The surface that the binder covered was a stretch of β-strands with adjoining loops and a helix at one edge, where exposed aliphatic and aromatic side chains lay beside a mixture of acidic and basic ones. It belonged to a peptidase M28 domain-containing protein from a marine sediment metagenome, and the binder was a nanobody. All structures and outcomes described here were predicted by computation, and none was measured.

Target sequence: MTTKYILEGKTPKPVDNILEWGRWFETADRKVAYTKMWLDVNVSTVFLGLDHSFGRGTPILFETMIFGGKQDDYQERYHTWEEAEVGHKQACILSEGNFFEFLYTLLKVAFGPRAKKGD

Starting nanobody: DVQLVESGGGLVQPGGSLRLSCAYSGSEFKIKDMDWYRQAPGKERELVAGITYSKYKAADSTNYADSVKGRFTISRDSAKNTVYLQMNSLKPEDTAVYYCNAKEREPGGTLIYWGQGTQVTVSS

Modelled complex:
């Protein structure tokens, strides 16, 4: 059962030796994408280097997380770099709601009655 | 930096049970995965069991290597920052050093931490 992977370009490659894997992991750039959104919200998509499928079926090797905002702790996982790129964009779109909600709150405080939704 | 401390290893006869503990501290970001690995003499370190949690899920997601499924149970106690591995029906082939592993998520990256290991010996 192979659970350790490195990247060659954008392609995951299995590695059985934990020392070889560790040396690569220590210095490798594992970032697929990183987007700093408004209001201290960050969307981060990375190569995990460890297969979360426990060697069953197609390896699960990529993950997007959102830090901050209403979607703090958002987590989605993917099999391929290309899927991860798509997933990253979707997470960014999802997190845009934090900015629009902030604008509604600001406008209601400045010009209107109290917001119906707690913001 | 995250610190991981394993405990609970020891010598046990075949068919016996042990409970391993992994206490963690020092996290500045999000720890989403805690895993147990093991390494038998002359073999590569292998994944044994894993637990993943998120506030968007009603329950933790657990997974097991086929060789231990049905015999081992991973669980966590978030109040104590501890992950457990309950090992039942132990066999001589379960003899190994067991390592706790944590994966901390930070913006732009993932950090991986290992414990020092705890020896489990299953022998007649």
């Amino acid at each position: 059962m192979t659970t350790k992977y490195i990247l060659e370009g954008k392609t995951p490659k299995p590695v059985d030796n934990i020392l070889e894997w560790g040396r690569w992991f220590e210095t490798a750039d594992r970032k697929v994408a990183y987007t700093k959104m408004w209001l201290d919200v960050n969307v981060s998509t990375v190569f995990l280097g460890l297969d979360h499928s426990f060697g069953r079926g197609t390896p699960i090797l990529f993950e997007t997380m959102i830090f901050g905002g209403k979607q703090d702790d958002y987590q989605e996982r993917y099999h391929t770099w290309e899927e991860a790129e798509v997933g990253h964009k979707q997470a960014c779109i999802l997190s845009e709601g934090n900015f629009f909600e902030f604008l509604y709150t600001l406008l209601k405080v400045a010009f209107g009655p109290r917001a119906k939704k707690g913001d | 930096d995250v610190q991981l401390v394993e405990s609970g290893g020891g010598l046990v006869q075949p068919g016996g049970s042990l409970r391993l503990s992994c206490a963690y501290s020092g996290s500045e970001f999000k720890i989403k995965d805690m895993d147990w690995y093991r390494q038998a003499p002359g073999k590569e370190r292998e994944l044994v069991a894993g637990i993943t949690y998120s506030k968007y899920k009603a329950a933790d997601s657990t997974n097991y290597a086929d060789s231990v499924k049905g015999r081992f149970t991973i669980s966590r106690d978030s109040a104590k920052n501890t992950v457990y591995l309950q090992m039942n029906s132990l066999k001589p082939e379960d003899t190994a050093v067991y390592y706790c592993n944590a994966k901390e998520r930070e913006p732009g990256g993932t950090l991986i931490y290992w414990g020092q290991g705890t020896q489990v010996t299953v022998s007649s």

Residues are numbered sequentially along each chain, not by an antibody scheme. In the starting model, CDR1 and CDR2 met the target's acidic D72 and D73, CDR3 lay across the strands and reached the helix, and the framework touched target F54 and R56. Each trial altered the working design, meaning the best one so far, and was compared with it.

Trial 1 made K32L/Y56H. In CDR1, K32 had rested on target M65 and formed a salt bridge with D73, while Y56 in CDR2 had lain along target Q71 to Y74, hydrogen bonding to the backbone of K70 to D72. Predicted affinity was lower, and the variant was dropped. L32 kept only target M65, and H56 retained part of the tyrosine's packing and the bond to target D72. Either the lost charge or the smaller ring may have been responsible.

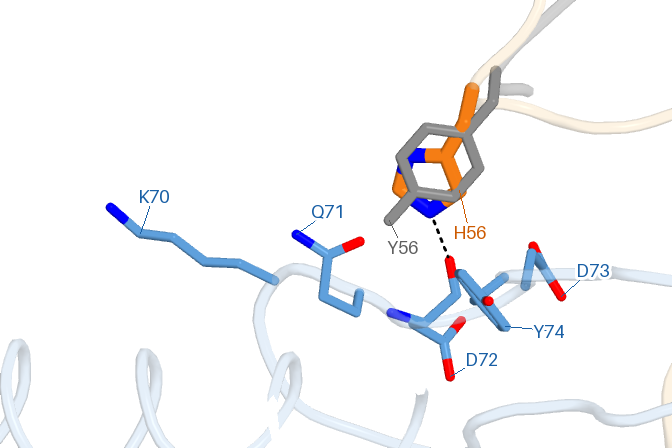
Y56H beside target K70 to Y74, with the old side chain gray, the new one orange and target residues blue. Only one of the repeated predictions is pictured each time, with dashes for its possible hydrogen bonds; some don't hold up in repeat predictions, and the text doesn't count them.

Trial 2 introduced T52F/Y56W in CDR2, where T52 had only grazed target Q75 and R77 and Y56 had bonded to the target loop around Q71. The variant underperformed in silico. F52 packed against target Q75 and R77, and W56 against Q71, Y74 and L94, but the tyrosine's hydrogen bonds vanished, as did binder K55's salt bridge. The added bulk apparently did not repay those losses.

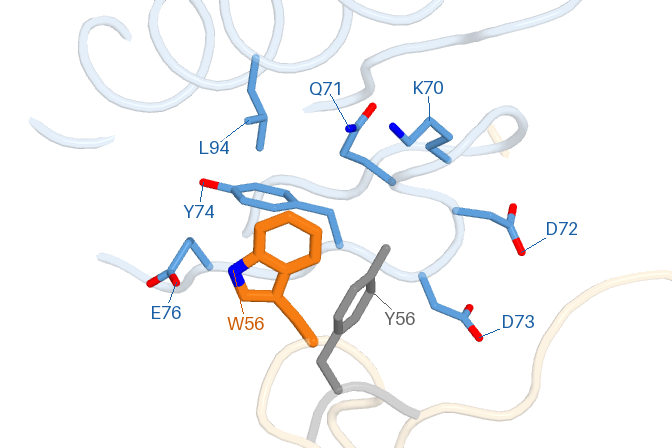
Y56W with target K70 to Y74, E76 and L94.

Trial 3 combined S54G/T110D. S54 in CDR2 had made marginal contact with target D73 and Q75, and the backbone of T110 in CDR3 had hydrogen bonded to target R30. This design was predicted to bind far more weakly, and it could not be placed reliably. Contacts therefore offered no explanation, although glycine may have loosened CDR2, or aspartate may have been costly near the target's nonpolar V46.

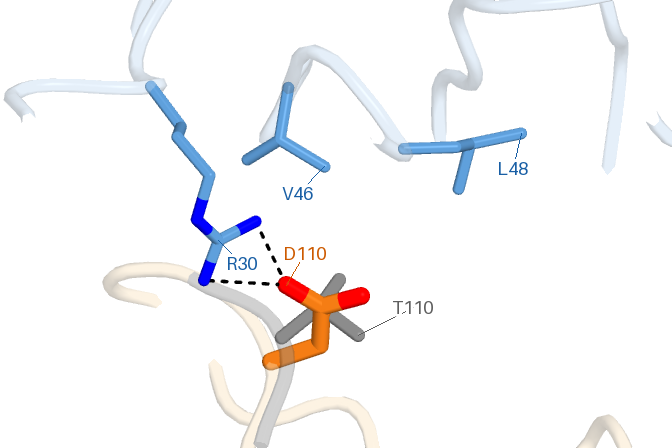
T110D with target R30, V46 and L48.

In trial 4, K30M/K55D replaced lysines in CDR1 and CDR2 that had each formed a salt bridge with target D72 and touched D73. Predicted affinity fell sharply, and the model gave no dependable binding arrangement. Removing both positive charges and bringing a carboxylate toward an acidic patch plausibly turned attraction into repulsion.

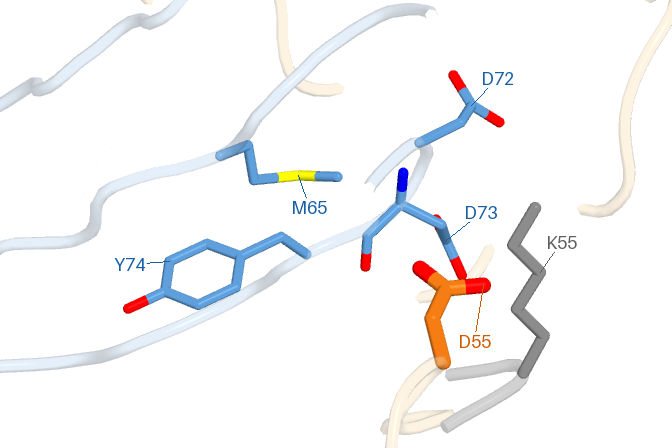
K55D, with the variant laid onto the earlier design's pose, near target M65 and D72 to Y74.

Trial 5 tested K55Y/N101L. K55 had engaged target D72 and D73, whereas N101 in CDR3 had scarcely reached target L50. The variant performed about equally in silico and was not adopted. Y55 lay against target D73 and Y74, L101 packed against L50, and binder K30 gained a salt bridge to target D73. These gains may have offset the lost charge pair.

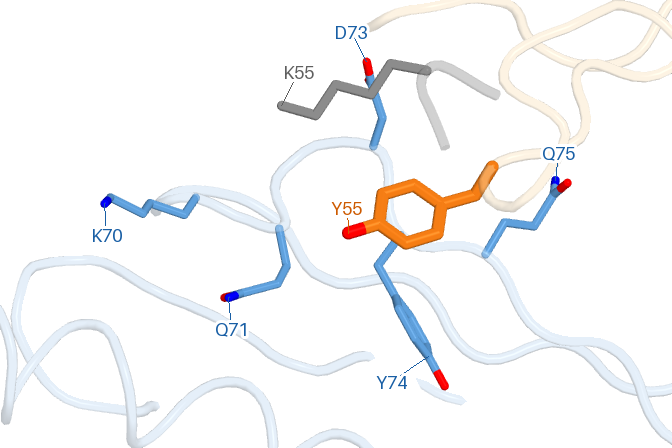
K55Y, with the old binder laid onto the new pose, near target K70, Q71, D73, Y74 and Q75.

Trial 6 made T52L/I112V. T52 had sat at the fringe of target Q75 and R77, and I112 in CDR3 had leaned on W21 and F25 of the target helix. The result was expected to be a weaker binder. L52 reached target Q75 and R77, but the shorter V112 lost W21. Reduced helix coverage was one possible cause, and bulk at position 52, again accompanied by loss of binder K55's salt bridge, was another.

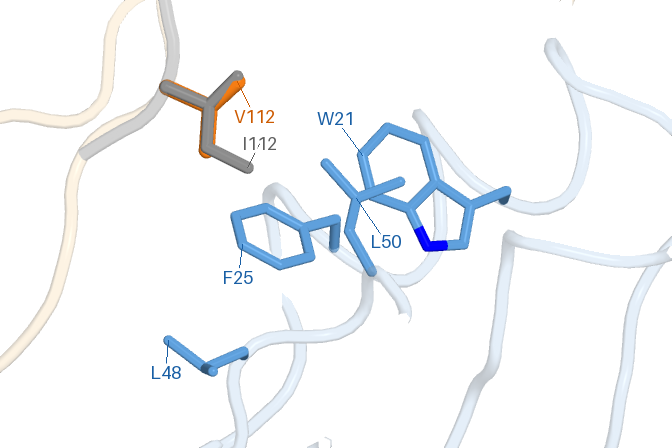
I112V with target W21, F25, L48 and L50.

Trial 7 paired Y56Q/G108I. Y56 had spanned target K70 to Y74, and G108 in CDR3 had made a backbone hydrogen bond to target S44. Predicted affinity was essentially unchanged, so the working design stood. Q56 touched only target Y74, while I108 found target Y34 and binder R105 gained bonds to target S44. A gain in CDR3 may have balanced a loss in CDR2.

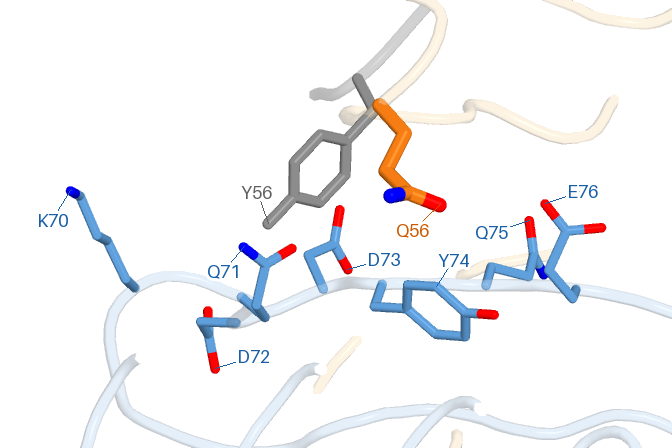
Y56Q with target K70 to E76.

Trial 8 applied G50D/Y56V in CDR2, replacing a glycine that had brushed target F54 and the tyrosine lying along K70 to Y74. The variant was predicted to bind more weakly. D50 bonded to target H52, packed against F54 and paired with R77, but V56 nearly left the target. The new polar contacts probably could not cover both that loss and the cost of stripping water from a carboxylate.

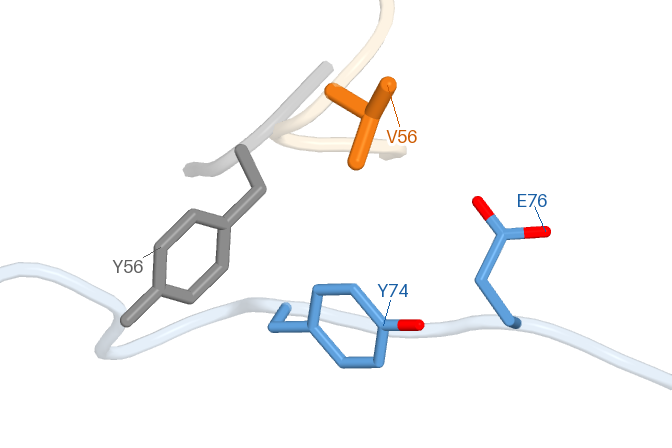
Y56V, with the old binder laid onto the new pose, near target Y74 and E76.

Trial 9 altered the CDR3 tip with P107S/G109T. P107 had rested on target Y34 and F67, and G109 had lightly touched target S44 and V46. The design underperformed in silico, and its placement was too uncertain to assign contacts. Proline restricts the backbone and glycine permits unusual turns, so replacing both may have disturbed the loop's shape.

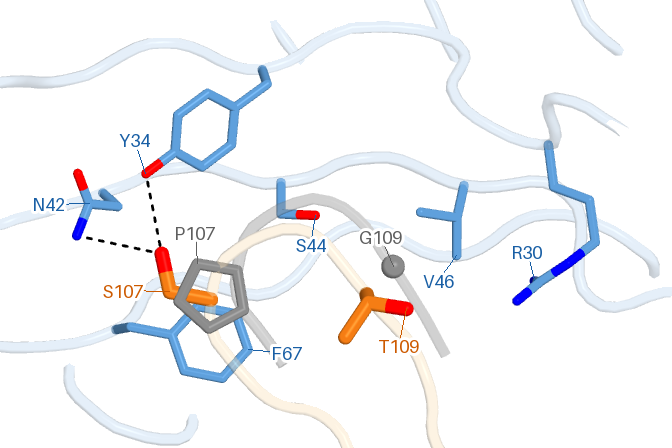
P107S/G109T with target R30, Y34, N42, S44, V46 and F67.

Trial 10 made S54N/T110V. S54 had skirted target D73 and Q75, and T110 had bonded through its backbone to target R30. Predicted affinity was far higher, and the variant became the working design. N54 remained peripheral, whereas V110 kept the backbone bond and added packing against target V46. Valine resembles threonine with a methyl in place of the hydroxyl, so a preference for nonpolar surface here would also fit the aspartate result in trial 3. Neither change was tested alone, however.

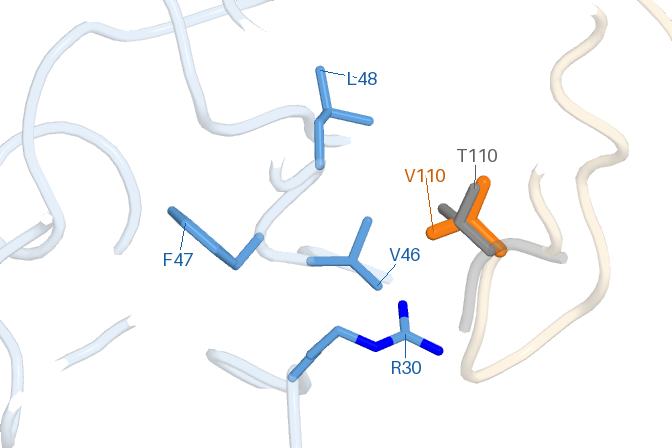
T110V with target R30, V46, F47 and L48.

Trial 11 introduced D33L/R105L. D33 in CDR1 had paired with target R77 and bonded to Q75, while R105 in CDR3 had paired with target E63 and lain across M65 and F67. This variant was expected to be a weaker binder and was discarded. L33 packed against target H52 and R77, and L105 against M65 alone. Nonpolar contact seemed a poor substitute for at least one of the salt bridges.

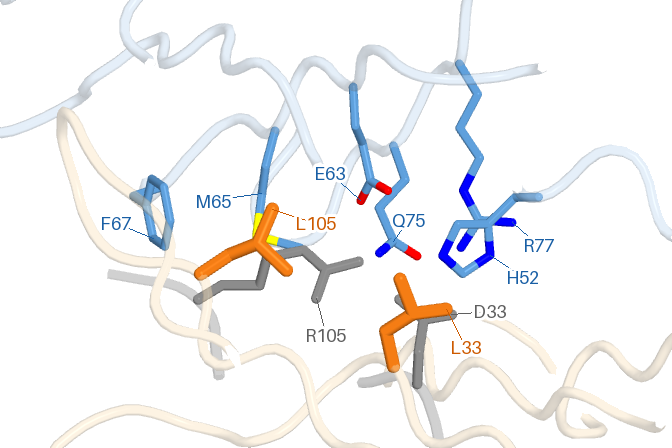
D33L/R105L with target H52, E63, M65, F67, Q75 and R77.

Trial 12 tested G108L/I112Y. The backbone of G108 had bonded to target S44, and I112 had contacted target W21, F25 and L50. The variant was predicted to bind more tightly, and both changes were carried forward. L108 settled on target Y34, while Y112 covered target F25, L48 and L50 and hydrogen bonded to the L48 backbone. Binder K103 also gained a salt bridge with target E63. Either change could have helped by covering more hydrophobic surface.

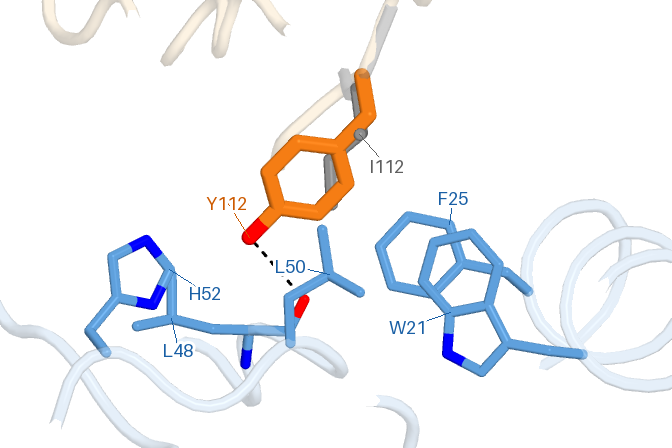
I112Y with target W21, F25, L48, L50 and H52.

In trial 13, D33E/Y53R replaced the aspartate that had engaged target Q75 and R77, along with a CDR2 tyrosine that had hardly met target D73. Predicted affinity stayed about level, and neither change was kept. E33 preserved the salt bridge but still lay near the like-charged target E63, and R53 remained marginal. The charge pairing was much as before, which probably explained the result.

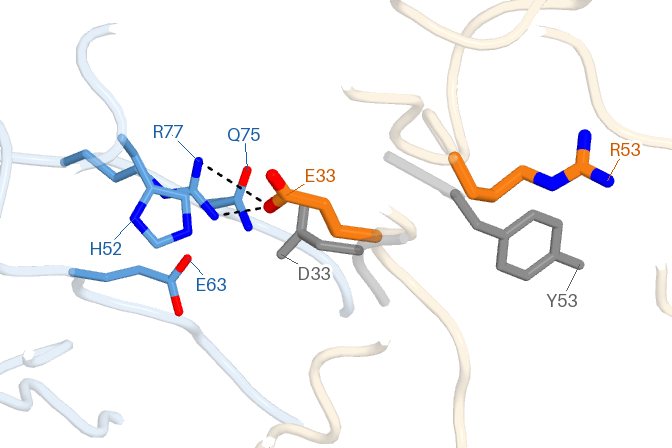
D33E/Y53R with target H52, E63, Q75 and R77.

Trial 14 made E106G/Y112L in CDR3. E106 had only skimmed target S44 and F67, whereas Y112 had covered target F25, L48 and L50. The variant underperformed the working design in silico. G106 stayed peripheral, and L112 touched target W21 and F25 but gave up L48, L50 and the hydrogen bond. That suggested the tyrosine's reach mattered, though added flexibility from glycine could also have contributed.

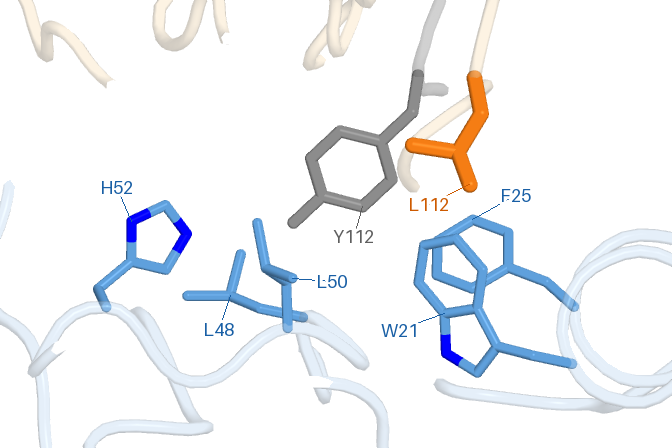
Y112L with target W21, F25, L48, L50 and H52.

Trial 15 combined D33L/N54D. D33 had bonded to target Q75 and R77 while sitting close to E63, and N54 had lain at the edge of target D73. The design was expected to bind about as well and was not retained. L33 rested on target H52, and D54 made little contact. New packing and relief of repulsion may have compensated for the salt bridge, which pointed to R105L as the likelier liability in trial 11.

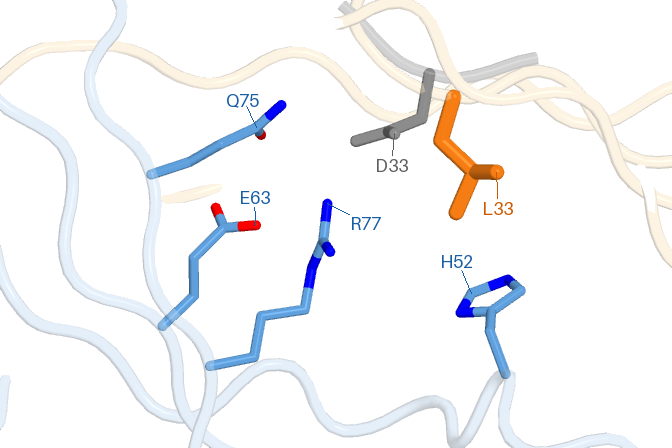
D33L with target H52, E63, Q75 and R77.

Trial 16 applied R105A/Y112F. R105 had paired with target E63, hydrogen bonded to S44 and packed against V46 and M65, while Y112 had bonded to the backbone of target L48. Predicted affinity was lower. A105 touched only target M65 and F67, and F112 kept the ring's packing but lacked the hydroxyl for the bond. Lost polar contacts at either position were the probable cause.

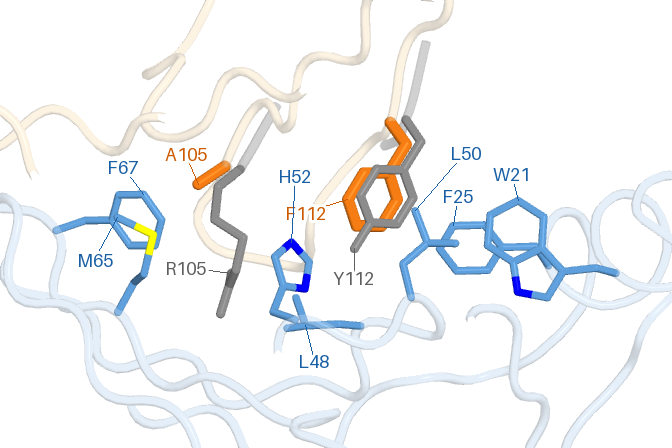
R105A/Y112F with target W21, F25, L48, L50, H52, M65 and F67.

Trial 17 introduced K103Y/R105I, replacing CDR3 residues that had each formed a salt bridge with target E63. The variant was predicted to bind more weakly. Y103 packed against target L48, H52 and E63 and hydrogen bonded to E63 and R77, while I105 spread over target V46, E63, M65 and F67. Despite this extensive contact, covering the target's carboxylate while removing its positive partners was probably unfavorable.

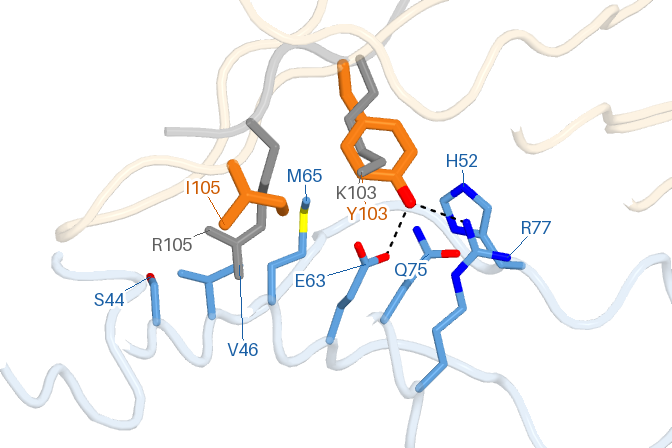
K103Y/R105I with target S44, V46, H52, E63, M65, Q75 and R77.

Trial 18 tested K55R/K103L. K55 had paired with target D72, and K103 with target E63, though close to the positive R77. The model showed no appreciable difference, so the working design was kept. R55 simply packed against target D73 and L103 made little contact, while binder V110 and Y112 gained contacts. Both salt bridges appeared replaceable, perhaps because binder R105 remained available to target E63 and the repulsion from target R77 was gone.

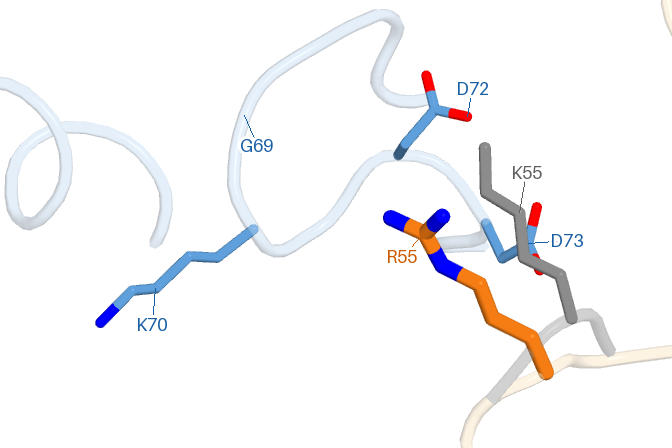
K55R, with the old binder laid onto the new pose, near target G69, K70, D72 and D73.

The best design overall came from trial 12 and carried S54N/G108L/T110V/I112Y. It was expected to be a far stronger binder than the starting nanobody, and its interface was modelled with confidence.

Final nanobody: DVQLVESGGGLVQPGGSLRLSCAYSGSEFKIKDMDWYRQAPGKERELVAGITYNKYKAADSTNYADSVKGRFTISRDSAKNTVYLQMNSLKPEDTAVYYCNAKEREPLGVLYYWGQGTQVTVSS

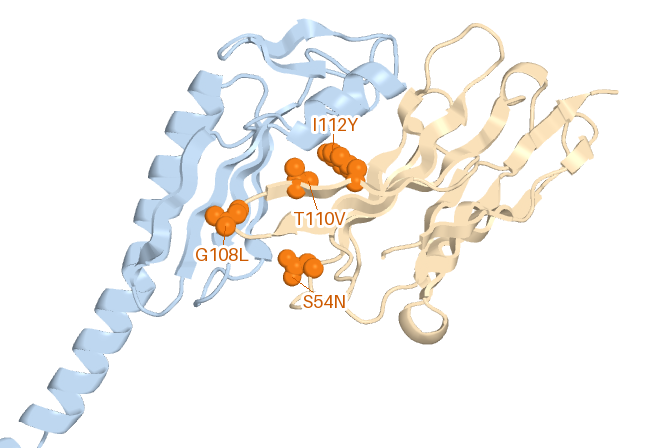
The whole final complex, with the target pale blue, the binder pale orange and side chains that differ from the start as orange spheres.

Taken together, the predictions favored a CDR3 that covered the target's exposed hydrophobic residues: leucine at binder position 108 against target Y34, valine at 110 against target V46, and tyrosine at 112 over target F25, L48 and L50, with its hydroxyl bonded to the backbone. They also favored arginine at binder position 105, which combined packing with a salt bridge to target E63, and every variant lacking it underperformed. Binder K32, K55 and Y56 met target D72 and D73 with positive charge and a hydrogen-bonding ring, while the untested framework residues L47, N63 and D66 held target F54 and R56.

Because changes came in pairs, these preferences remained inferences. Binder positions 33, 55 and 103 tolerated some substitutions without predicted gain. The predictions disfavored variants that put aspartate at 55 or 110, added bulk at 52, placed valine or leucine at 112, or replaced the proline and glycine at 107 and 109, and no variant that replaced Y56 outperformed in silico.